# Nanobody variants against a Bryobacterales copper chaperone

The target is a copper chaperone from Bryobacterales, possibly a single domain of it.

Target sequence: MSKTEMRLELLRPLDEVLAARMVRAHSIYGLLRLAPEASGQALRVTFDATRLTEQDVVSALRRAGLPVSLPRPSAVPNPA

Starting nanobody, numbered sequentially along the chain: QVQLVESGGGLVQAGDSLRLSCAASGLIFFGYTMGWFRQAPGREREFVASINVVSTTRYGTDSVKGRFAISRDNAKNTMYLQMNSLKPEDTAVYYCAATELLSGRDEYEYWGQGTQVTVSS

In silico complex, binder last:
């Protein structure tokens, strides 16, 4: 198992309806953790990268009803 | 900064009731599974109850099931434990906890400092 963490942006802020849909992610094989950021604007996802790609994670979460997307690249390069 | 703060503990007699509260801040409360644990002196910390984001509940032992009721109020960022028909063996420090794990069973990342419940015979 290869645990990988990624950040996914929510297309709208987290509310109780979307949080209930996070329970559906419980059944996604290879998905280990799913937690909202304090802002409610993103989810942090931990998954088994031997089982799922990043795009598999996005697709599976969208099928569960979570409006996620990969974050846009930073305009300022991240630390050298 | 996540903070979980328990309240409502105290000294009571066998057969009494208490309601514990856990006030949460620094997290999106309605997106977490919340739990209660307890630890008596000289014993390992023990799972009491949990409640997930859709208010599905679980209880640790048959002895607490039917006497204790976990609930949550997402509008107040607060979880509760109603403890009825208290027994001396319920004496412990009670801890509020929150988890990022999807199952909500095994590992909790955030913990309160605890509230003492003492039940005298």
């Amino acid at each position: 198992m290869s645990k990988t963490e990624m950040r996914l942006e929510l297309l709208r802020p987290l509310d109780e309806v979307l949080a209930a849909r996070m329970v559906r992610a419980h059944s996604i094989y290879g998905l280990l953790r799913l937690a909202p950021e304090a802002s409610g604007q993103a989810l942090r996802v931990t998954f088994d990268a031997t089982r799922l790609t990043e795009q598999d994670v996005v697709s599976a979460l969208r099928r569960a009803g979570l409006p996620v997307s990969l974050p846009r690249p930073s305009a300022v390069p991240n630390p050298a | 900064q996540v903070q979980l703060v328990e309240s409502g503990g105290g000294l009571v007699q066998a057969g009494d009731s208490l309601r514990l509260s856990c006030a949460a801040s620094g997290l999106i409360f309605f997106g977490y599974t919340m739990g209660w644990f307890r630890q008596a002196p000289g014993r390992e910390r023990e799972f009491v109850a949990s409640i997930n984001v859709v208010s599905t509940t679980r209880y640790g032992t048959d002895s607490v099931k039917g006497r204790f009721a976990i609930s949550r109020d997402n509008a107040k960022n607060t979880m509760y434990l109603q403890m009825n028909s208290l027994k001396p063996e319920d004496t412990a420090v009670y801890y509020c906890a929150a988890t990022e794990l999807l199952s909500g069973r095994d590992e909790y990342e955030y913990w309160g400092q605890g509230t003492q419940v003492t039940v005298s015979s």

Every structure and every effect on binding described here is computed rather than measured.

## L101V

The CDR3 replacement L101V leaves predicted affinity about the same, so the starting design remains the running best. The binder's Leu101 rests against target Arg33, whereas the shorter valine meets Met22 and Val23 on a target helix. Binder Leu102 also picks up target Ala25, but the rearrangement brings no clear net gain.

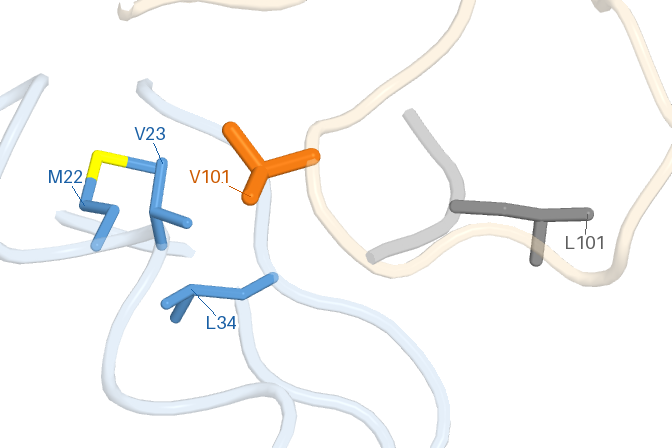
L101V near target Met22, Val23 and Leu34, with the old binder overlaid on the new pose, the old side chain gray, the new one orange and target residues blue. Dashes in these pictures mark polar contacts in a single prediction; the text follows the consensus of the predictions, so the two can differ.

## G26Q, Y32F and V53T

Together, G26Q, Y32F and V53T are expected to reduce affinity and are dropped. Binder Gly26 has no stable target contact, Tyr32 lies against target Pro36, and Val53 against target Val23. Threonine could bring unwelcome polarity to a hydrophobic contact, but the variant has no reliable pose and no replacement can be singled out.

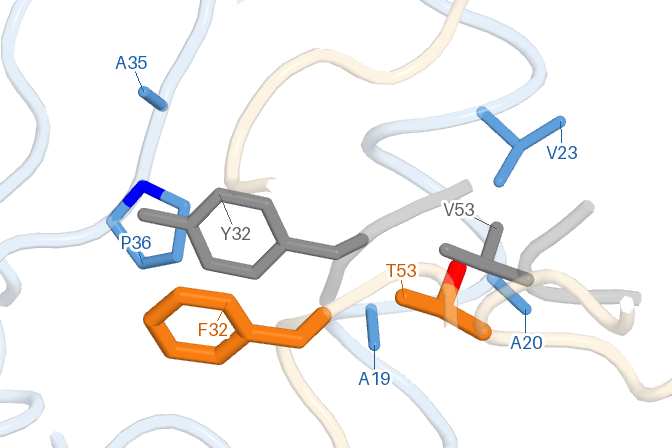
V53T and Y32F with target Ala19, Ala20, Val23, Ala35 and Pro36.

## I28Y

The I28Y variant is a poorer predicted binder and is set aside. Ile28, in CDR1, sits against target Leu14, Pro36 and Ala38, all nonpolar loop or strand residues. Tyrosine may be too bulky there, although its placement is uncertain.

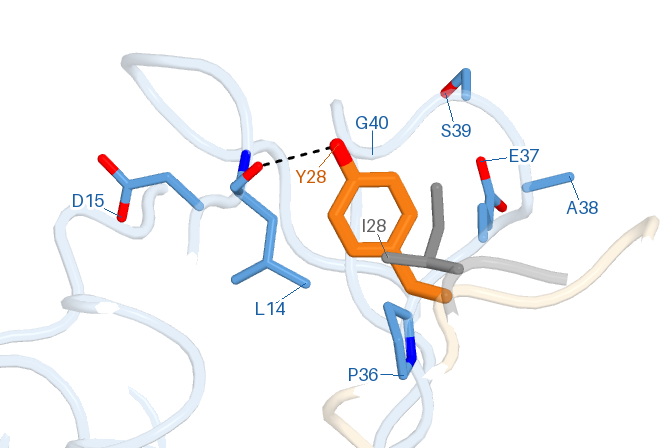
I28Y with target Leu14, Asp15 and Pro36 through Gly40.

## F30K

F30K is expected to reduce affinity and is not kept. The CDR1 ring of Phe30 covers target Leu14, Asp15, Glu16 and Ala19, where a loop enters a helix. Lysine could in principle pair with the acidic residues, yet no dependable pose emerges, suggesting that packing matters more here than charge.

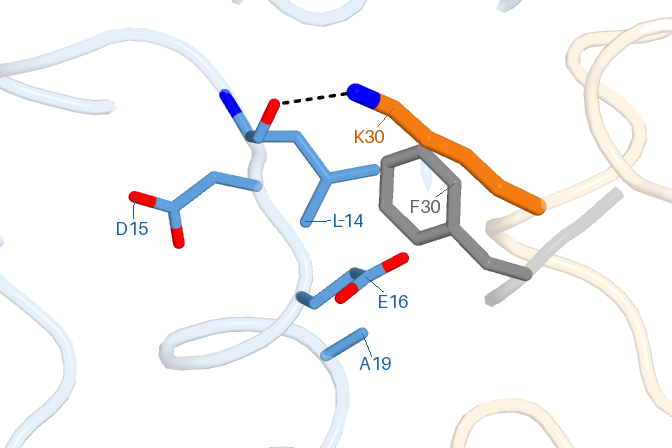
F30K with target Leu14, Asp15, Glu16 and Ala19.

## G31A

G31A gives a better predicted binder, which becomes the running best. Binder Gly31 only grazes target Ala19, Met22 and Pro36, and alanine is similarly light against Leu14, Ala19 and Pro36. These contacts do not explain the gain; the methyl group may fill a small gap or restrain CDR1.

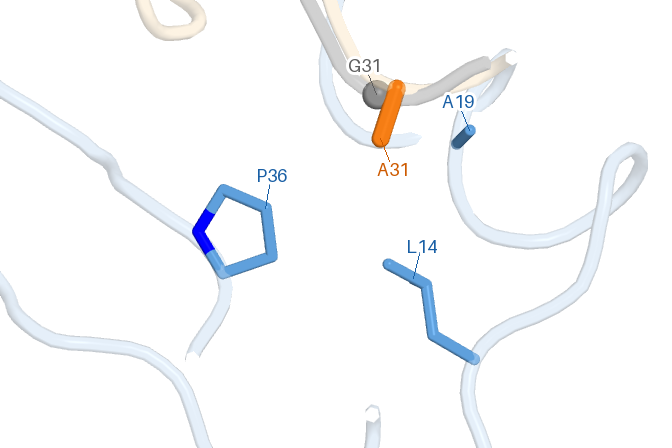
G31A with target Leu14, Ala19 and Pro36.

## F30Q

With F30Q, predicted affinity falls sharply, and the running best stands. The variant cannot be docked with confidence. A flexible, polar glutamine is probably a poor substitute for the flat ring spanning target Leu14 and Ala19.

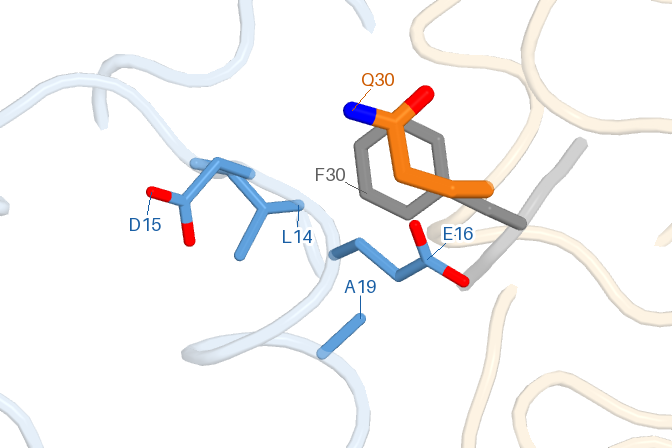
F30Q with target Leu14, Asp15, Glu16 and Ala19.

## F30V, E100L and L101Y

Combining F30V, E100L and L101Y produces a much poorer predicted binder, which is discarded. The variant removes the Phe30 ring and the charge through which binder Glu100 pairs with target Arg33. It also enlarges binder Leu101, which now rests on target Met22. Any of these could contribute, and the new contacts are unresolved.

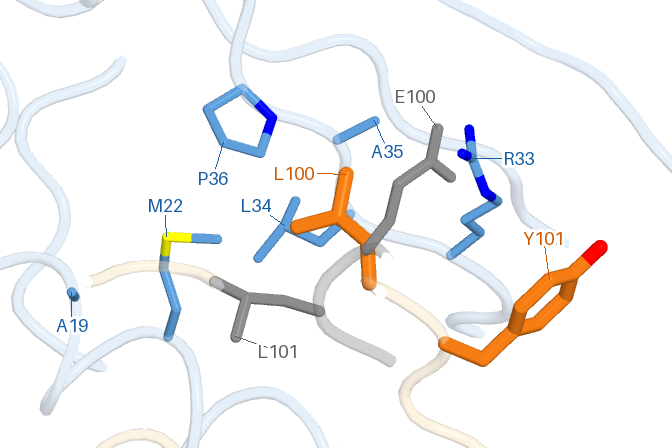
E100L and L101Y with target Ala19, Met22 and Arg33 through Pro36.

## F30I

F30I is expected to reduce affinity, so phenylalanine stays. Isoleucine preserves hydrophobicity but yields no trustworthy pose. The target surface around Leu14 and Ala19 therefore seems to favor a broad ring over a branched chain.

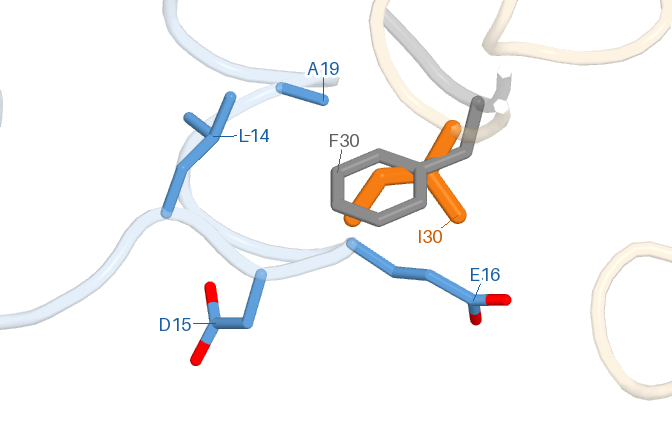
F30I with target Leu14, Asp15, Glu16 and Ala19.

## I28F

A poorer predicted binder results from I28F, and it is not retained. In the running best, Ile28 contacts target Leu14 and Ala38. Phenylalanine, like tyrosine, leaves the pose uncertain, which points to ring size or shape rather than the tyrosine hydroxyl as the difficulty.

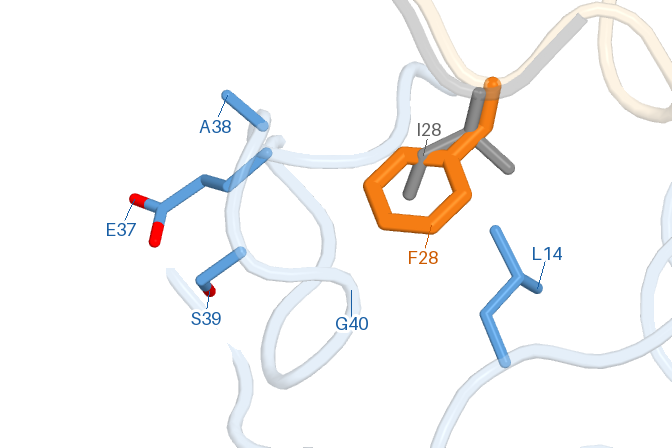
I28F with target Leu14 and Glu37 through Gly40.

## F30P

F30P is expected to reduce affinity greatly and is dropped. Proline lacks the reach of phenylalanine across target Leu14, Asp15, Glu16 and Ala19, and it may also distort the CDR1 backbone. No reliable pose is available to distinguish these effects.

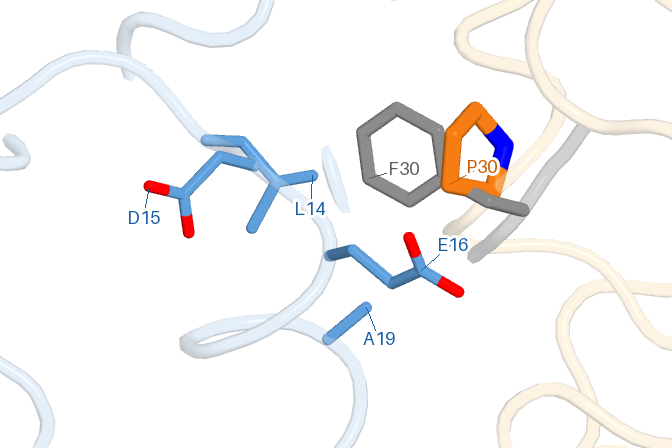
F30P with target Leu14, Asp15, Glu16 and Ala19.

## F30K, V53L and E100W

The variant carrying F30K, V53L and E100W is a far poorer predicted binder and goes no further. F30K is already unfavorable alone in the starting design. Here the binder also enlarges Val53, which meets target Val23, and gives up the Glu100 salt bridge to target Arg33. The pose is uncertain, and the individual costs are unknown.

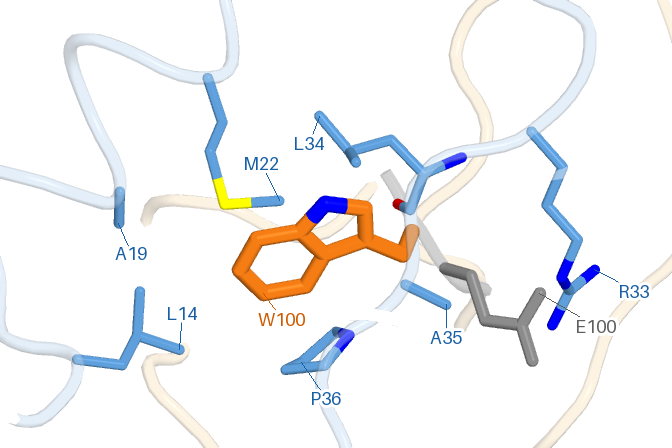
E100W with target Leu14, Ala19, Met22 and Arg33 through Pro36.

## V54D, L101S and L102F

Predicted affinity declines with V54D, L101S and L102F, leaving the running best unchanged. Binder Val54 contacts target Ala20, Leu101 contacts Met22, and Leu102 lies among His26, Leu31, Arg33 and Leu34. Polar side chains at the first two sites or crowding at the third could be responsible, but no secure pose shows which.

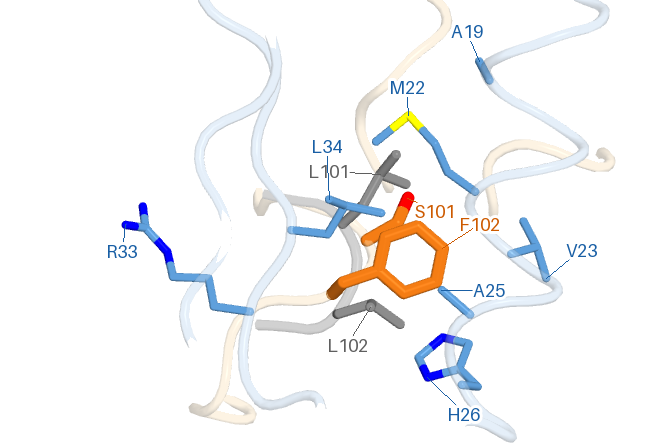
L102F and L101S with target Ala19, Met22, Val23, Ala25, His26, Arg33 and Leu34.

## F30Y, A31V and E100Q

F30Y, A31V and E100Q jointly make a poorer predicted binder and are not adopted. They add a hydroxyl to the ring over target Leu14, enlarge the small residue near target Pro36, and neutralize a partner of target Arg33. Each is chemically modest, but together they leave the binder without a well-defined pose, and their effects cannot be separated.

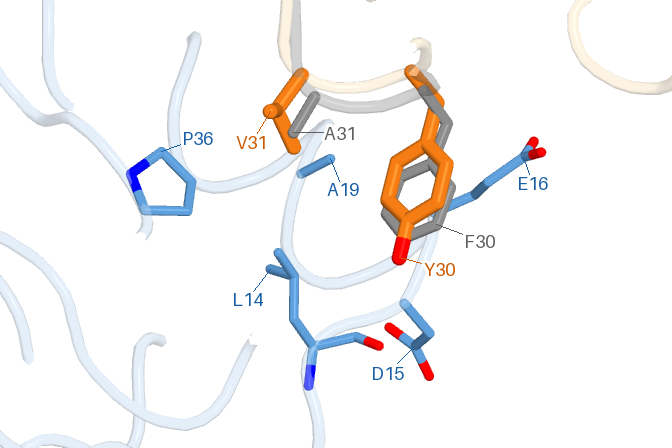
F30Y and A31V with target Leu14, Asp15, Glu16, Ala19 and Pro36.

## L101T

L101T has little effect on predicted affinity and is not carried forward. Leucine rests on target Met22, while threonine only brushes Met22 and Leu34. The full length of leucine appears dispensable.

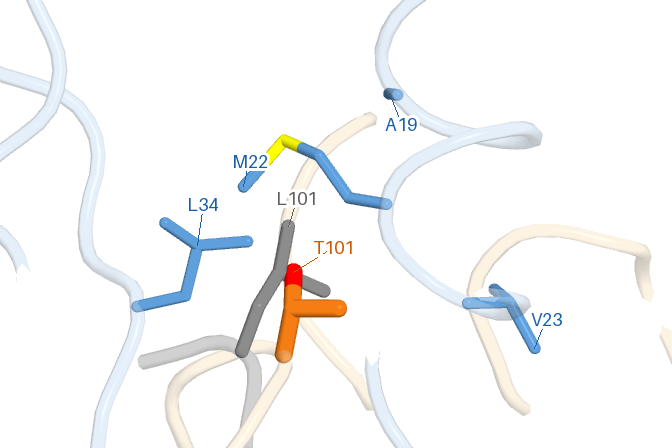
L101T with target Ala19, Met22, Val23 and Leu34.

## L101V with Ala31 present

In this background, L101V is expected to enhance affinity substantially, and the variant becomes the running best. Valine keeps the contact with target Met22, adds Leu34, and forms a hydrogen bond from its backbone to target His26. Binder Glu100 trades its Arg33 salt bridge for a hydrogen bond to the target's Leu34 backbone.

A compact side chain may let CDR3 settle between the target's helix and strand, with valine suiting the nonpolar surroundings better than the similarly shaped threonine. Because L101V is neutral in the starting design, its benefit appears to depend on Ala31.

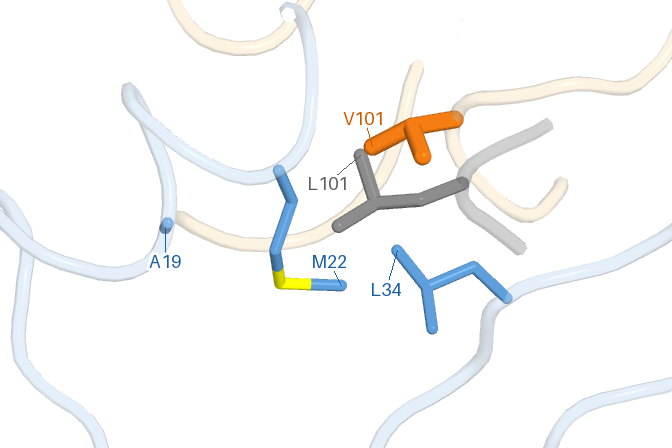
L101V with target Ala19, Met22 and Leu34.

## S103T

The S103T variant is a much poorer predicted binder and is discarded. Neither serine nor threonine at this CDR3 position holds a target contact, so the effect is probably indirect, through loop shape. Binder Val101 loses its hydrogen bond to target His26 and moves from Leu34 toward Val23. Binder Glu100 loses its bond to the Leu34 backbone, and regaining the Arg33 salt bridge does not compensate.

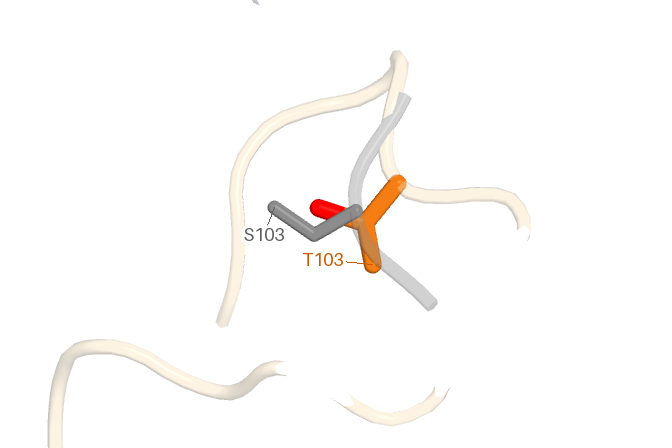
S103T, with no target residue close enough to be drawn.

## T99M, G104I and E109A

The CDR3 replacements T99M, G104I and E109A are together expected to enhance affinity, and all are kept. Binder Ile104 reaches Leu32 on a target strand, where glycine has no steady contact. Position 99 stays clear of the target, and Ala109 gives up a salt bridge to target Arg33.

Nearby, binder Leu102 gains a backbone-to-backbone hydrogen bond with target Leu34, and Val101 shifts from Leu34 to Val23. Binder Glu100 loses its Leu34 hydrogen bond and its packing against Arg33. The added hydrophobic contact and backbone pairing plausibly outweigh the losses, but no replacement is tested alone.

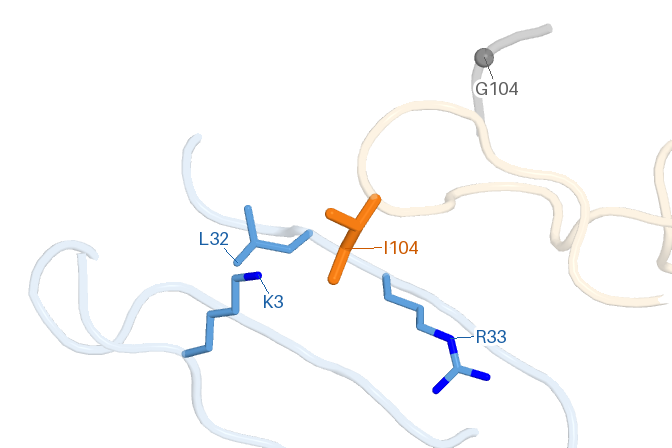
G104I with target Lys3, Leu32 and Arg33, the old binder overlaid on the new pose.

## The final design

The overall best carries G31A, T99M, L101V, G104I and E109A. It is a far better predicted binder than the starting design, and its interface is modelled with confidence.

Final sequence: QVQLVESGGGLVQAGDSLRLSCAASGLIFFAYTMGWFRQAPGREREFVASINVVSTTRYGTDSVKGRFAISRDNAKNTMYLQMNSLKPEDTAVYYCAAMEVLSIRDEYAYWGQGTQVTVSS

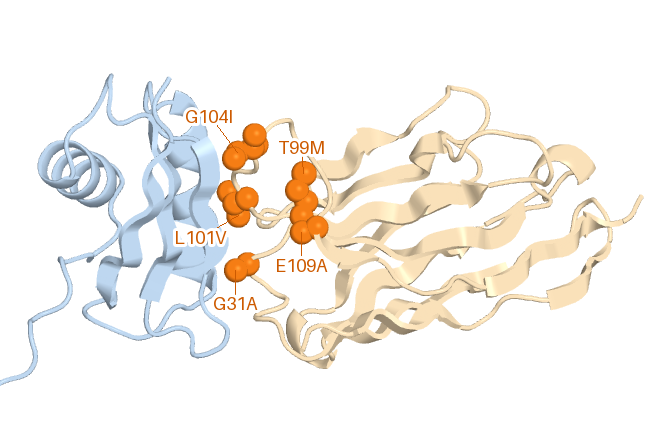
The final complex, with the target pale blue, the binder pale orange and side chains that differ from the start as orange spheres.

## What the predictions favor

The predictions favor a largely hydrophobic binder surface. In CDR1, this means phenylalanine at position 30 over target Leu14, Asp15, Glu16 and Ala19, isoleucine at 28 against Leu14 and Ala38, and a small alanine at 31. Binder Tyr32 on target Pro36 and Val54 on target Ala20 also persist, though neither is varied alone.

In CDR3, with Ala31 present, the models prefer a compact, nonpolar valine at 101, against target Met22 and Val23 and bonded through its backbone to His26. Leu102 spans target Ala25, His26 and Leu31 through Leu34, pairing backbones with Leu34. Hydrophobic Ile104 on target Leu32 belongs to a favorable combination. Acidic Glu100 forms a salt bridge with target Arg33 in the final model, although predicted gains can accompany the loss of salt bridges to that arginine.

The changes to avoid are aromatic rings at binder position 28, nonaromatic residues at 30, and threonine at 103, which is expected to weaken binding markedly without contacting the target.